The target was a sulfurase from Cellvibrionales, possibly a single domain of the protein.

Target sequence: MERVMSKVLEIYIAESGASNPKKIEVAELVSGRGVIGDRYFNETGTFSEKLAGLPDKELTLIESEEIDIFNKKFNFNFSYGDFRRNIVTTGVKLNDLEGKEFMLGSVRLLGVRLCEPCAHLANLLVPEIMPSLVHKTGLRAQIITSGSVSVGNNITA

Starting minibinder sequence: GEEVERRWEKRRKAAERFFERQPEFEEYLKEKGKTEFEMENIFFDLLVGIEEGEASFAVAHPELYKLYKENKEEVKKVIEEIIEEVMSE

Predicted complex (target, then binder):
């Protein structure tokens, strides 16, 4: 048995790069676009016009375990939403999904590229993010099939 | 669909042309055992860094960042040319 207990733990969106993340129970994922209500859905994020046509902004995921480790190491108590990814996961090694298809419930995704910590996030939170969370702040994914994803959905590969 | 596949092709072409024109980057990454897909992703980490701030790339890829800094203006020029080529196709 290779399947571990892997689930969508929390879901977040933010209307803009500066707005506080909003916790939601159900997200509507749209292939080619992203999450309805999220800052990248209408391509209004921080990317320049030169980058707008590239498939790198649809969805982001992060492991709750990496956030827990970071909080414990530095004695912080950041919420999972503070890291500004859409899908907070438990029980899955997201870095292993780079270049691979996987499911959130019935929605099929392709893991595209690791999320790295950025100066904007470090300025919002703490500078320790930059050196401490290299290769640990998540995965960018392309939405292959449109559909709804709910907190508690299984993640299968 | 077809729009998403077209975007993937442009992404692949841009990275491919970058490594053809910047062989030191390609040589380093192949020596580190990176797949073509991983190399494409690292190119896009650099491209995003140039547009939005280089700190992420610097911490994620310190040796490549050193190589980039040594040839910064040339690397930026090559990337601009590639993006113009790919987006016009």
């Amino acid at each position: 048995m290779e399947r571990v207990m892997s689930k969508v733990l929390e879901i977040y969106i933010a209307e803009s790069g500066a707005s506080n993340p909003k916790k939601i129970e159900v997200a509507e994922l749209v292939s080619g676009r992203g999450v309805i209500g999220d800052r990248y859905f209408n391509e209004t994020g921080t990317f320049s016009e030169k980058l707008a046509g590239l498939p790198d902004k649809e969805l982001t995921l992060i492991e709750s375990e990496e956030i827990d480790i970071f909080n414990k190491k530095f004695n912080f108590n950041f919420s999972y939403g503070d890291f500004r990814r859409n899908i907070v996961t438990t029980g899955v090694k997201l870095n292993d999904l780079e270049g691979k298809e996987f499911m959130l419930g019935s929605v099929r995704l392709l893991g595209v590229r690791l999320c790295e910590p950025c100066a904007h996030l470090a300025n919002l939170l703490v500078p320790e993010i930059m050196p401490s969370l290299v290769h640990k702040t998540g995965l960018r994914a392309q939405i292959i099939t449109s559909g709804s994803v709910s907190v508690g959905n299984n993640i299968t590969a | 669909g077809e729009e998403v596949e077209r975007r993937w092709e442009k992404r692949r072409k841009a990275a491919e042309r970058f490594f053809e024109r910047q062989p030191e980057f390609e040589e380093y990454l192949k020596e580190k055992g990176k797949t073509e897909f991983e190399m494409e992703n690292i190119f896009f980490d650099l491209l995003v860094g140039i547009e939005e701030g280089e700190a992420s790339f610097a911490v994620a890829h310190p040796e490549l960042y050193k190589l980039y800094k040594e040839n910064k203006e040339e690397v930026k020029k090559v990337i601009e040319e590639i993006i113009e080529e790919v987006m016009s196709e």

All structures and binding outcomes described here were predicted by computation, and none was measured in an assay.

The first design combined p.Phe44Met with p.Val59Tyr and was expected to be a stronger binder than the starting sequence. In binder helix 3, Phe44 had rested against target Leu54, whereas methionine lay along target Arg113. In helix 4, the larger Tyr59 kept valine's contacts with target Met130 and Val134 and also reached Pro131, covering more of this nonpolar patch. Neither mutation could be credited alone, and both were carried forward in the current lead.

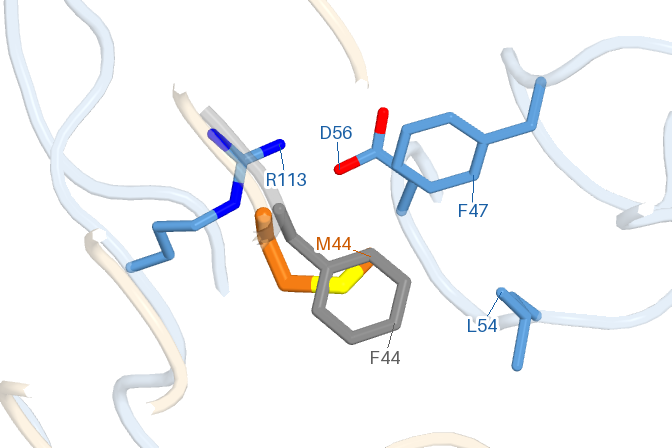
The p.Phe44Met site is shown with the old side chain in gray, the new one in orange, and target Phe47, Leu54, Asp56 and Arg113 in blue. The close-ups each come from a single predicted structure, whose polar contacts are dashed; a bond that most other predictions lack is treated as absent in the text.

Introducing p.Tyr59Glu was expected to reduce affinity sharply. Glutamate retained only target Val134, giving up Met130 and Pro131, and binder Phe37 and Met87 lost their respective contacts with target Glu98 and Lys50. A carboxylate was probably a poor substitute for an aromatic ring on so hydrophobic a surface.

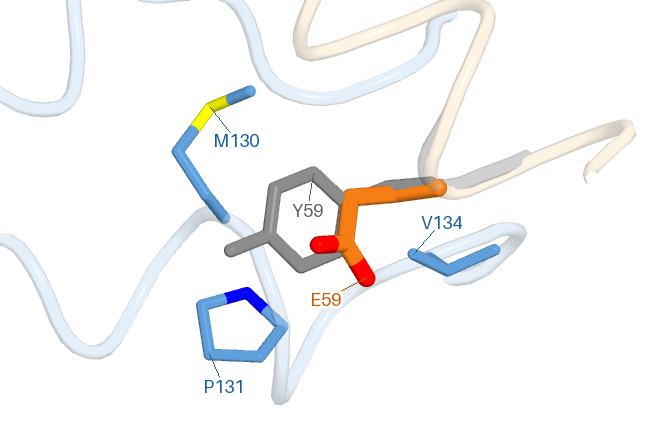
Binder p.Tyr59Glu is shown beside target Met130, Pro131 and Val134.

The helix 1 mutation p.Trp8Met ranked far lower than the current lead. Tryptophan had packed against target Leu110 and Val112 while hydrogen bonding to Gln142, but methionine touched only target Pro55. Binder Val4 gained a contact with Gln142, which apparently could not replace the indole's combination of a broad face and a hydrogen bond donor.

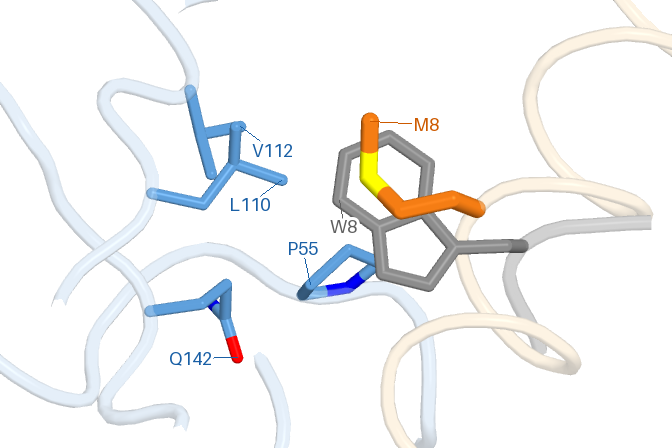
Binder p.Trp8Met is shown with target Pro55, Leu110, Val112 and Gln142.

With p.Lys10Leu, also in helix 1, predicted affinity was essentially unchanged. Neither side chain engaged the target consistently, which probably explained the tolerance. Elsewhere, binder Leu47 and Glu51 lost contact with target Phe47, and binder Asp45 no longer lay near the similarly charged target Glu116. Lysine was retained.

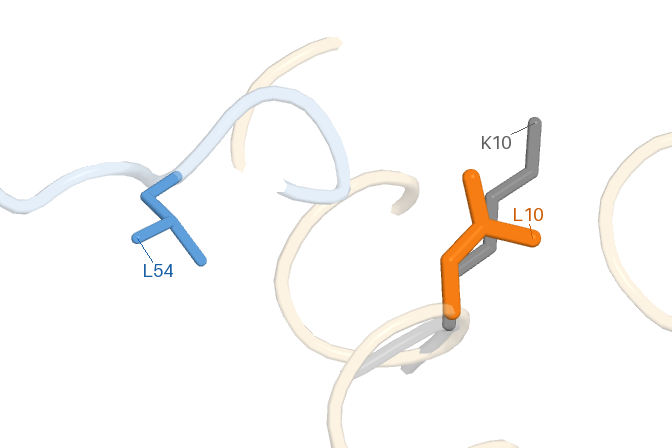
Binder p.Lys10Leu is shown with target Leu54.

The design carrying p.Ser56Glu in helix 4 was expected to be a weaker binder. The serine hydroxyl had formed a hydrogen bond to the backbone of target Pro117. Glutamate, longer and unable to donate such a bond, lay against target Glu116 instead. The hydrogen bond between binder Trp8 and target Gln142 also disappeared, and either loss may have contributed.

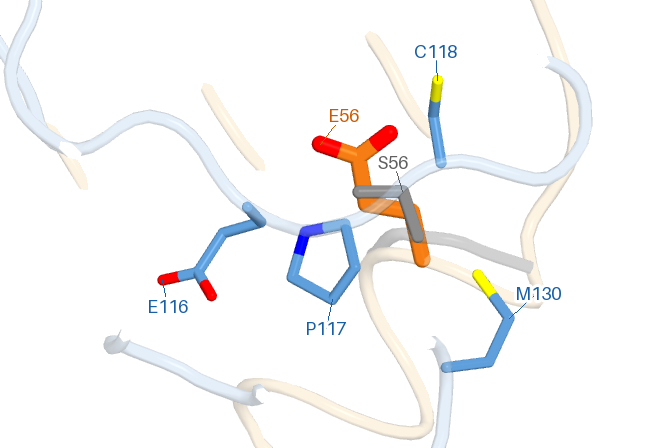
Target Glu116, Pro117, Cys118 and Met130 are drawn around binder p.Ser56Glu.

In helix 3, p.Phe37Glu was expected to reduce affinity greatly. The phenyl ring had covered target Glu98, Gly99 and Val112, whereas glutamate found no lasting partner, and the binder shifted on the target. Binder Asn41 lost its hydrogen bonds to target Glu98 and the Val112 backbone. New salt bridges, from binder Arg7 to target Glu58 and from binder Arg11 to target Asp56, evidently did not compensate.

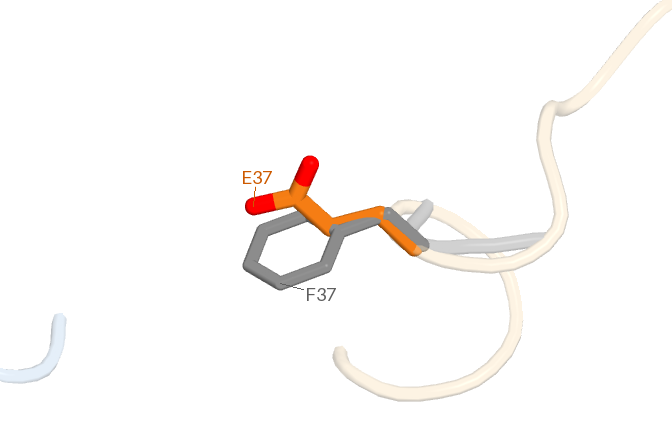
The p.Phe37Glu site is shown with the earlier binder superimposed on the new pose.

The next design, p.Ser56Asn, ranked lower than the current lead. Asparagine touched target Cys118 but did not reproduce the hydrogen bond to Pro117, and binder Leu47, Ile83 and Met87 lost contacts with target Phe47, Leu51 and Lys50, respectively. Since a neutral replacement also fared poorly, the fit of serine's short hydroxyl group seemed a better explanation than charge alone.

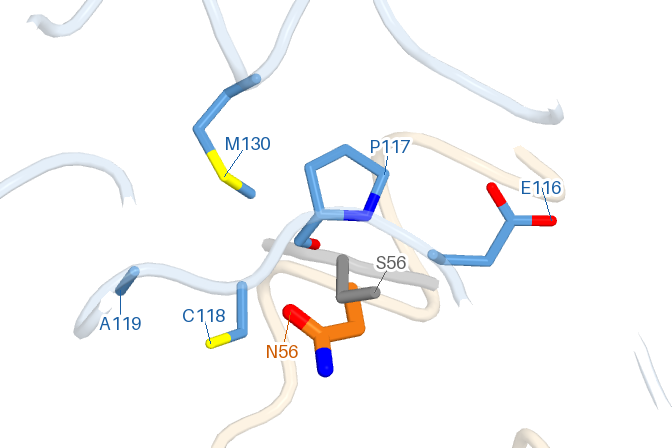
Binder p.Ser56Asn is shown with target Glu116, Pro117, Cys118, Ala119 and Met130.

The helix 6 mutation p.Ile83Leu ranked about level with the current lead and was not adopted. Isoleucine had contacted target Leu51, and leucine reached both Lys50 and Leu51. The two similarly sized hydrophobic side chains appeared to serve equally well.

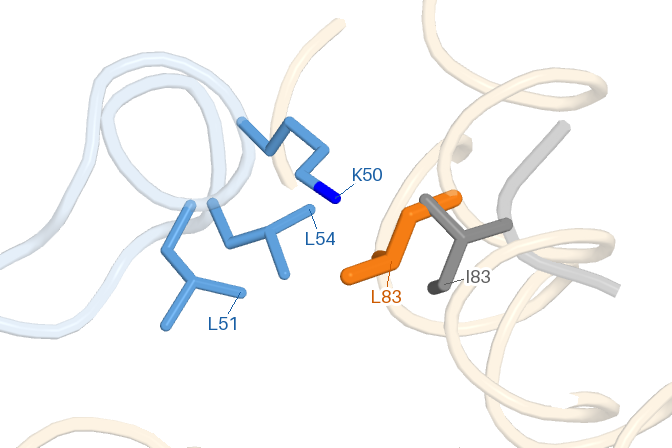
Binder p.Ile83Leu is shown beside target Lys50, Leu51 and Leu54.

With p.Phe37Thr, the design was expected to be a much weaker binder. Threonine kept none of the ring's contacts with target Glu98, Gly99 and Val112, and binder Asn41 again lost both hydrogen bonds, although binder Ile50 picked up target Phe47. That a small neutral residue echoed glutamate suggested that the missing ring was the main cost, both for its own packing and for its support of Asn41, one helical turn away.

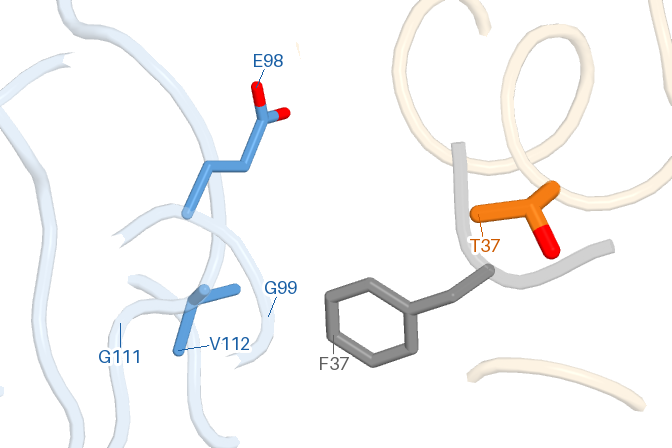
Target Glu98, Gly99, Gly111 and Val112 are drawn around binder p.Phe37Thr.

The mutation p.Glu51Phe in helix 3 was expected to have little effect on affinity. Glutamate had lain against target Phe47 and Ser48 and hydrogen bonded to the Ser48 backbone. Phenylalanine kept only the Phe47 contact, while binder Leu47 lost its own contact with that ring. Aromatic packing may have offset these losses, but Glu51 stayed in the current lead.

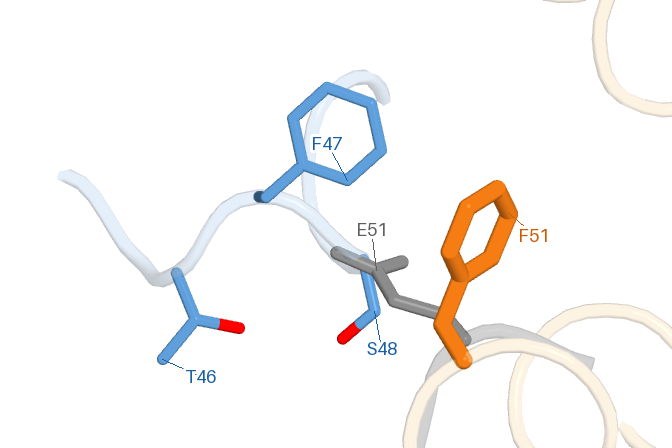
Binder p.Glu51Phe is shown with target Thr46, Phe47 and Ser48.

In helix 1, p.Ala14Leu was expected to enhance affinity. Alanine had made no persistent contact, whereas the longer leucine reached Leu54 in a target loop, plausibly burying more hydrophobic surface. Nearby, binder Arg11 gained packing against target Pro55 and a salt bridge to target Asp56. Although binder Leu47 and Glu51 no longer touched target Phe47, nor binder Met87 target Lys50, this design became the current lead.

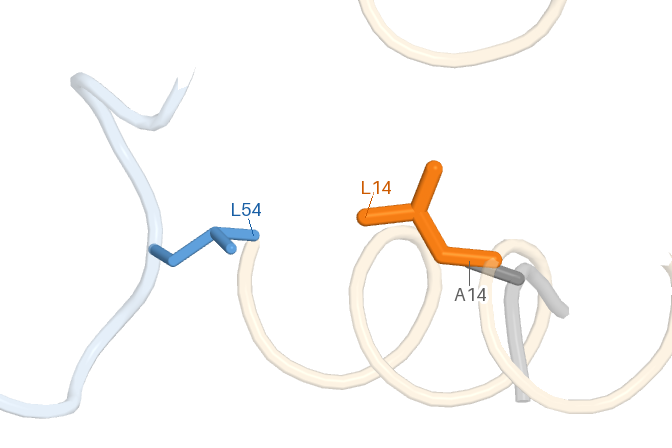
Binder p.Ala14Leu is shown with target Leu54.

Pairing p.Met44Phe with p.Tyr59Val restored both starting residues alongside Leu14, and the design ranked lower. In this background Met44 had contacted target Phe47, Leu54 and Arg113. Phenylalanine lost Phe47, and binder Leu47 parted from target Leu51. Valine touched the same target residues as tyrosine, so reaching Pro131 was not unique to the larger side chain. The result supported keeping Met44 and Tyr59 without separating their contributions.

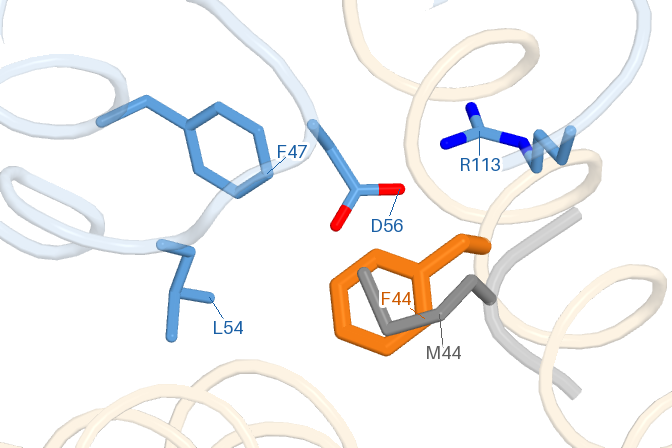
Binder p.Met44Phe is shown with target Phe47, Leu54, Asp56 and Arg113.

The design carrying p.Val48Asp in helix 3 was expected to be a stronger binder. Valine had leaned on target Phe47, while aspartate formed salt bridges with target Lys57, Arg113 and Arg140. This basic cluster probably rewarded a carboxylate more than a small hydrophobic group. Binder Asp45 also ceased to lie close to target Glu116, binder Glu51 regained target Phe47, and binder Phe37 lost target Glu98. The mutation joined the current lead.

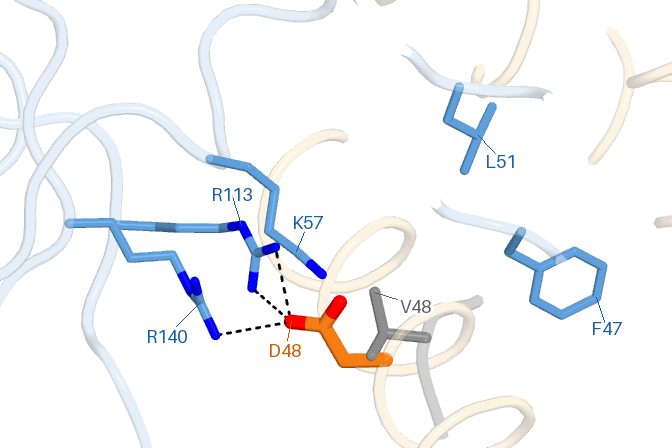
Target Phe47, Leu51, Lys57, Arg113 and Arg140 are drawn around binder p.Val48Asp.

On the same helix, p.Asp45Glu ranked far lower. Aspartate had formed a salt bridge with target Arg113, but glutamate lost it and sat near target Glu116. One extra methylene group thus appeared to exchange attraction for repulsion, even though the charge was conserved.

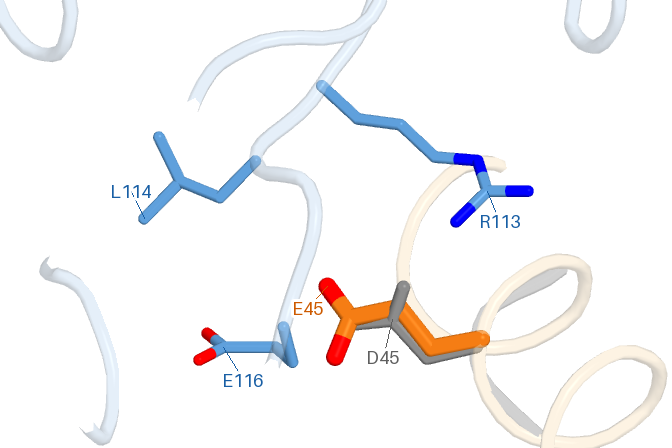
Binder p.Asp45Glu is shown beside target Arg113, Leu114 and Glu116.

Together, p.Phe37Leu and p.Tyr59His were expected to reduce affinity severely. Leucine, though hydrophobic, did not maintain the contacts with target Gly99 and Val112, and binder Asn41 lost its bond to the Val112 backbone. Histidine kept target Met130 and Val134 but not Pro131. The pattern resembled the earlier replacements of Phe37, although the penalty could not be divided between the two mutations.

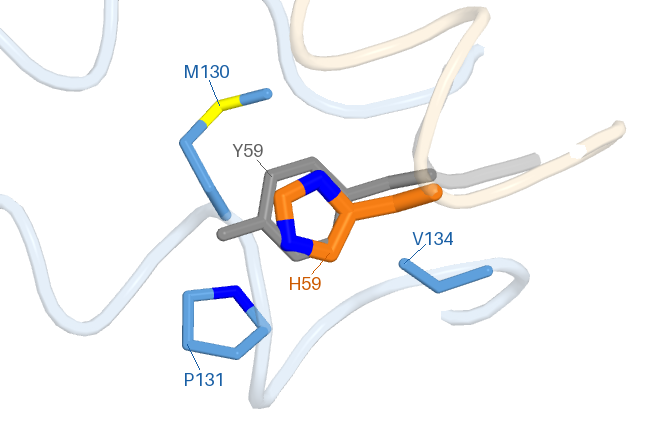
Binder p.Tyr59His is shown with target Met130, Pro131 and Val134.

The combination of p.Ser56Gln and p.Tyr59Ile was expected to give a weaker binder. Glutamine preserved serine's contact with target Cys118 but not the hydrogen bond to Pro117, and isoleucine touched target Met130 and Val134 without reaching Pro131. Either change, or both, could have been responsible, and neither was kept.

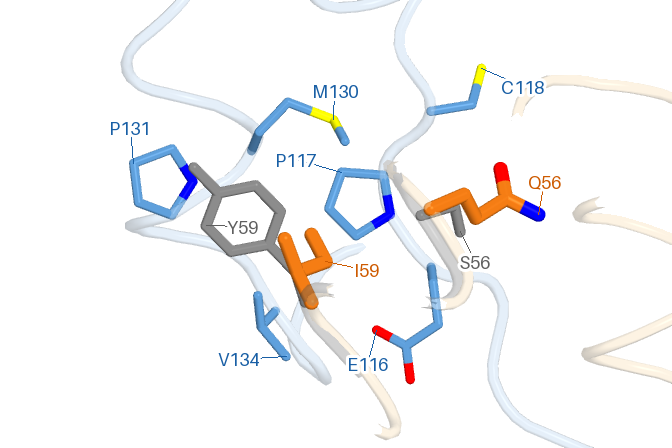
Binder p.Ser56Gln and p.Tyr59Ile are shown with target Glu116, Pro117, Cys118, Met130, Pro131 and Val134.

The best design overall carried p.Ala14Leu, p.Phe44Met, p.Val48Asp and p.Val59Tyr. It ranked far higher than the starting minibinder, and its interface was predicted with confidence.

Final sequence: GEEVERRWEKRRKLAERFFERQPEFEEYLKEKGKTEFEMENIFMDLLDGIEEGEASFAYAHPELYKLYKENKEEVKKVIEEIIEEVMSE

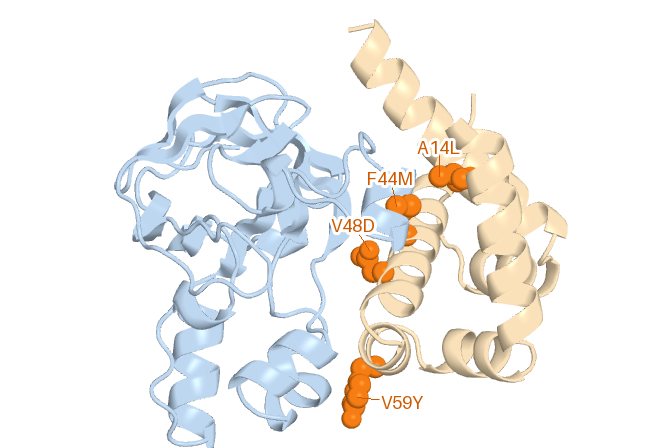
The final complex is shown with the target in pale blue, the binder in pale orange, and the side chains that differ from the start as orange spheres.

For this target, the predictions favored two aromatic anchors on the binder: Trp8 against target Leu110, Val112 and Gln142, and Phe37 against target Gly99 and Val112, with binder Asn41 hydrogen bonding alongside. They favored aspartate at binder position 45, paired with target Arg113, and at position 48, facing target Lys57, Arg113 and Arg140. A small hydroxyl side chain, Ser56, suited the backbone of target Pro117. Further packing came from binder Leu14 on target Leu54 and from the pair of Met44 and Tyr59, the latter covering target Met130, Pro131 and Val134. Binder positions 10, 51 and 83 each tolerated the one alternative tried, without benefit. The predictions argued against shrinking either aromatic anchor, enlarging Ser56, placing an acid on the nonpolar patch opposite position 59, or lengthening Asp45 so that its charge approached target Glu116.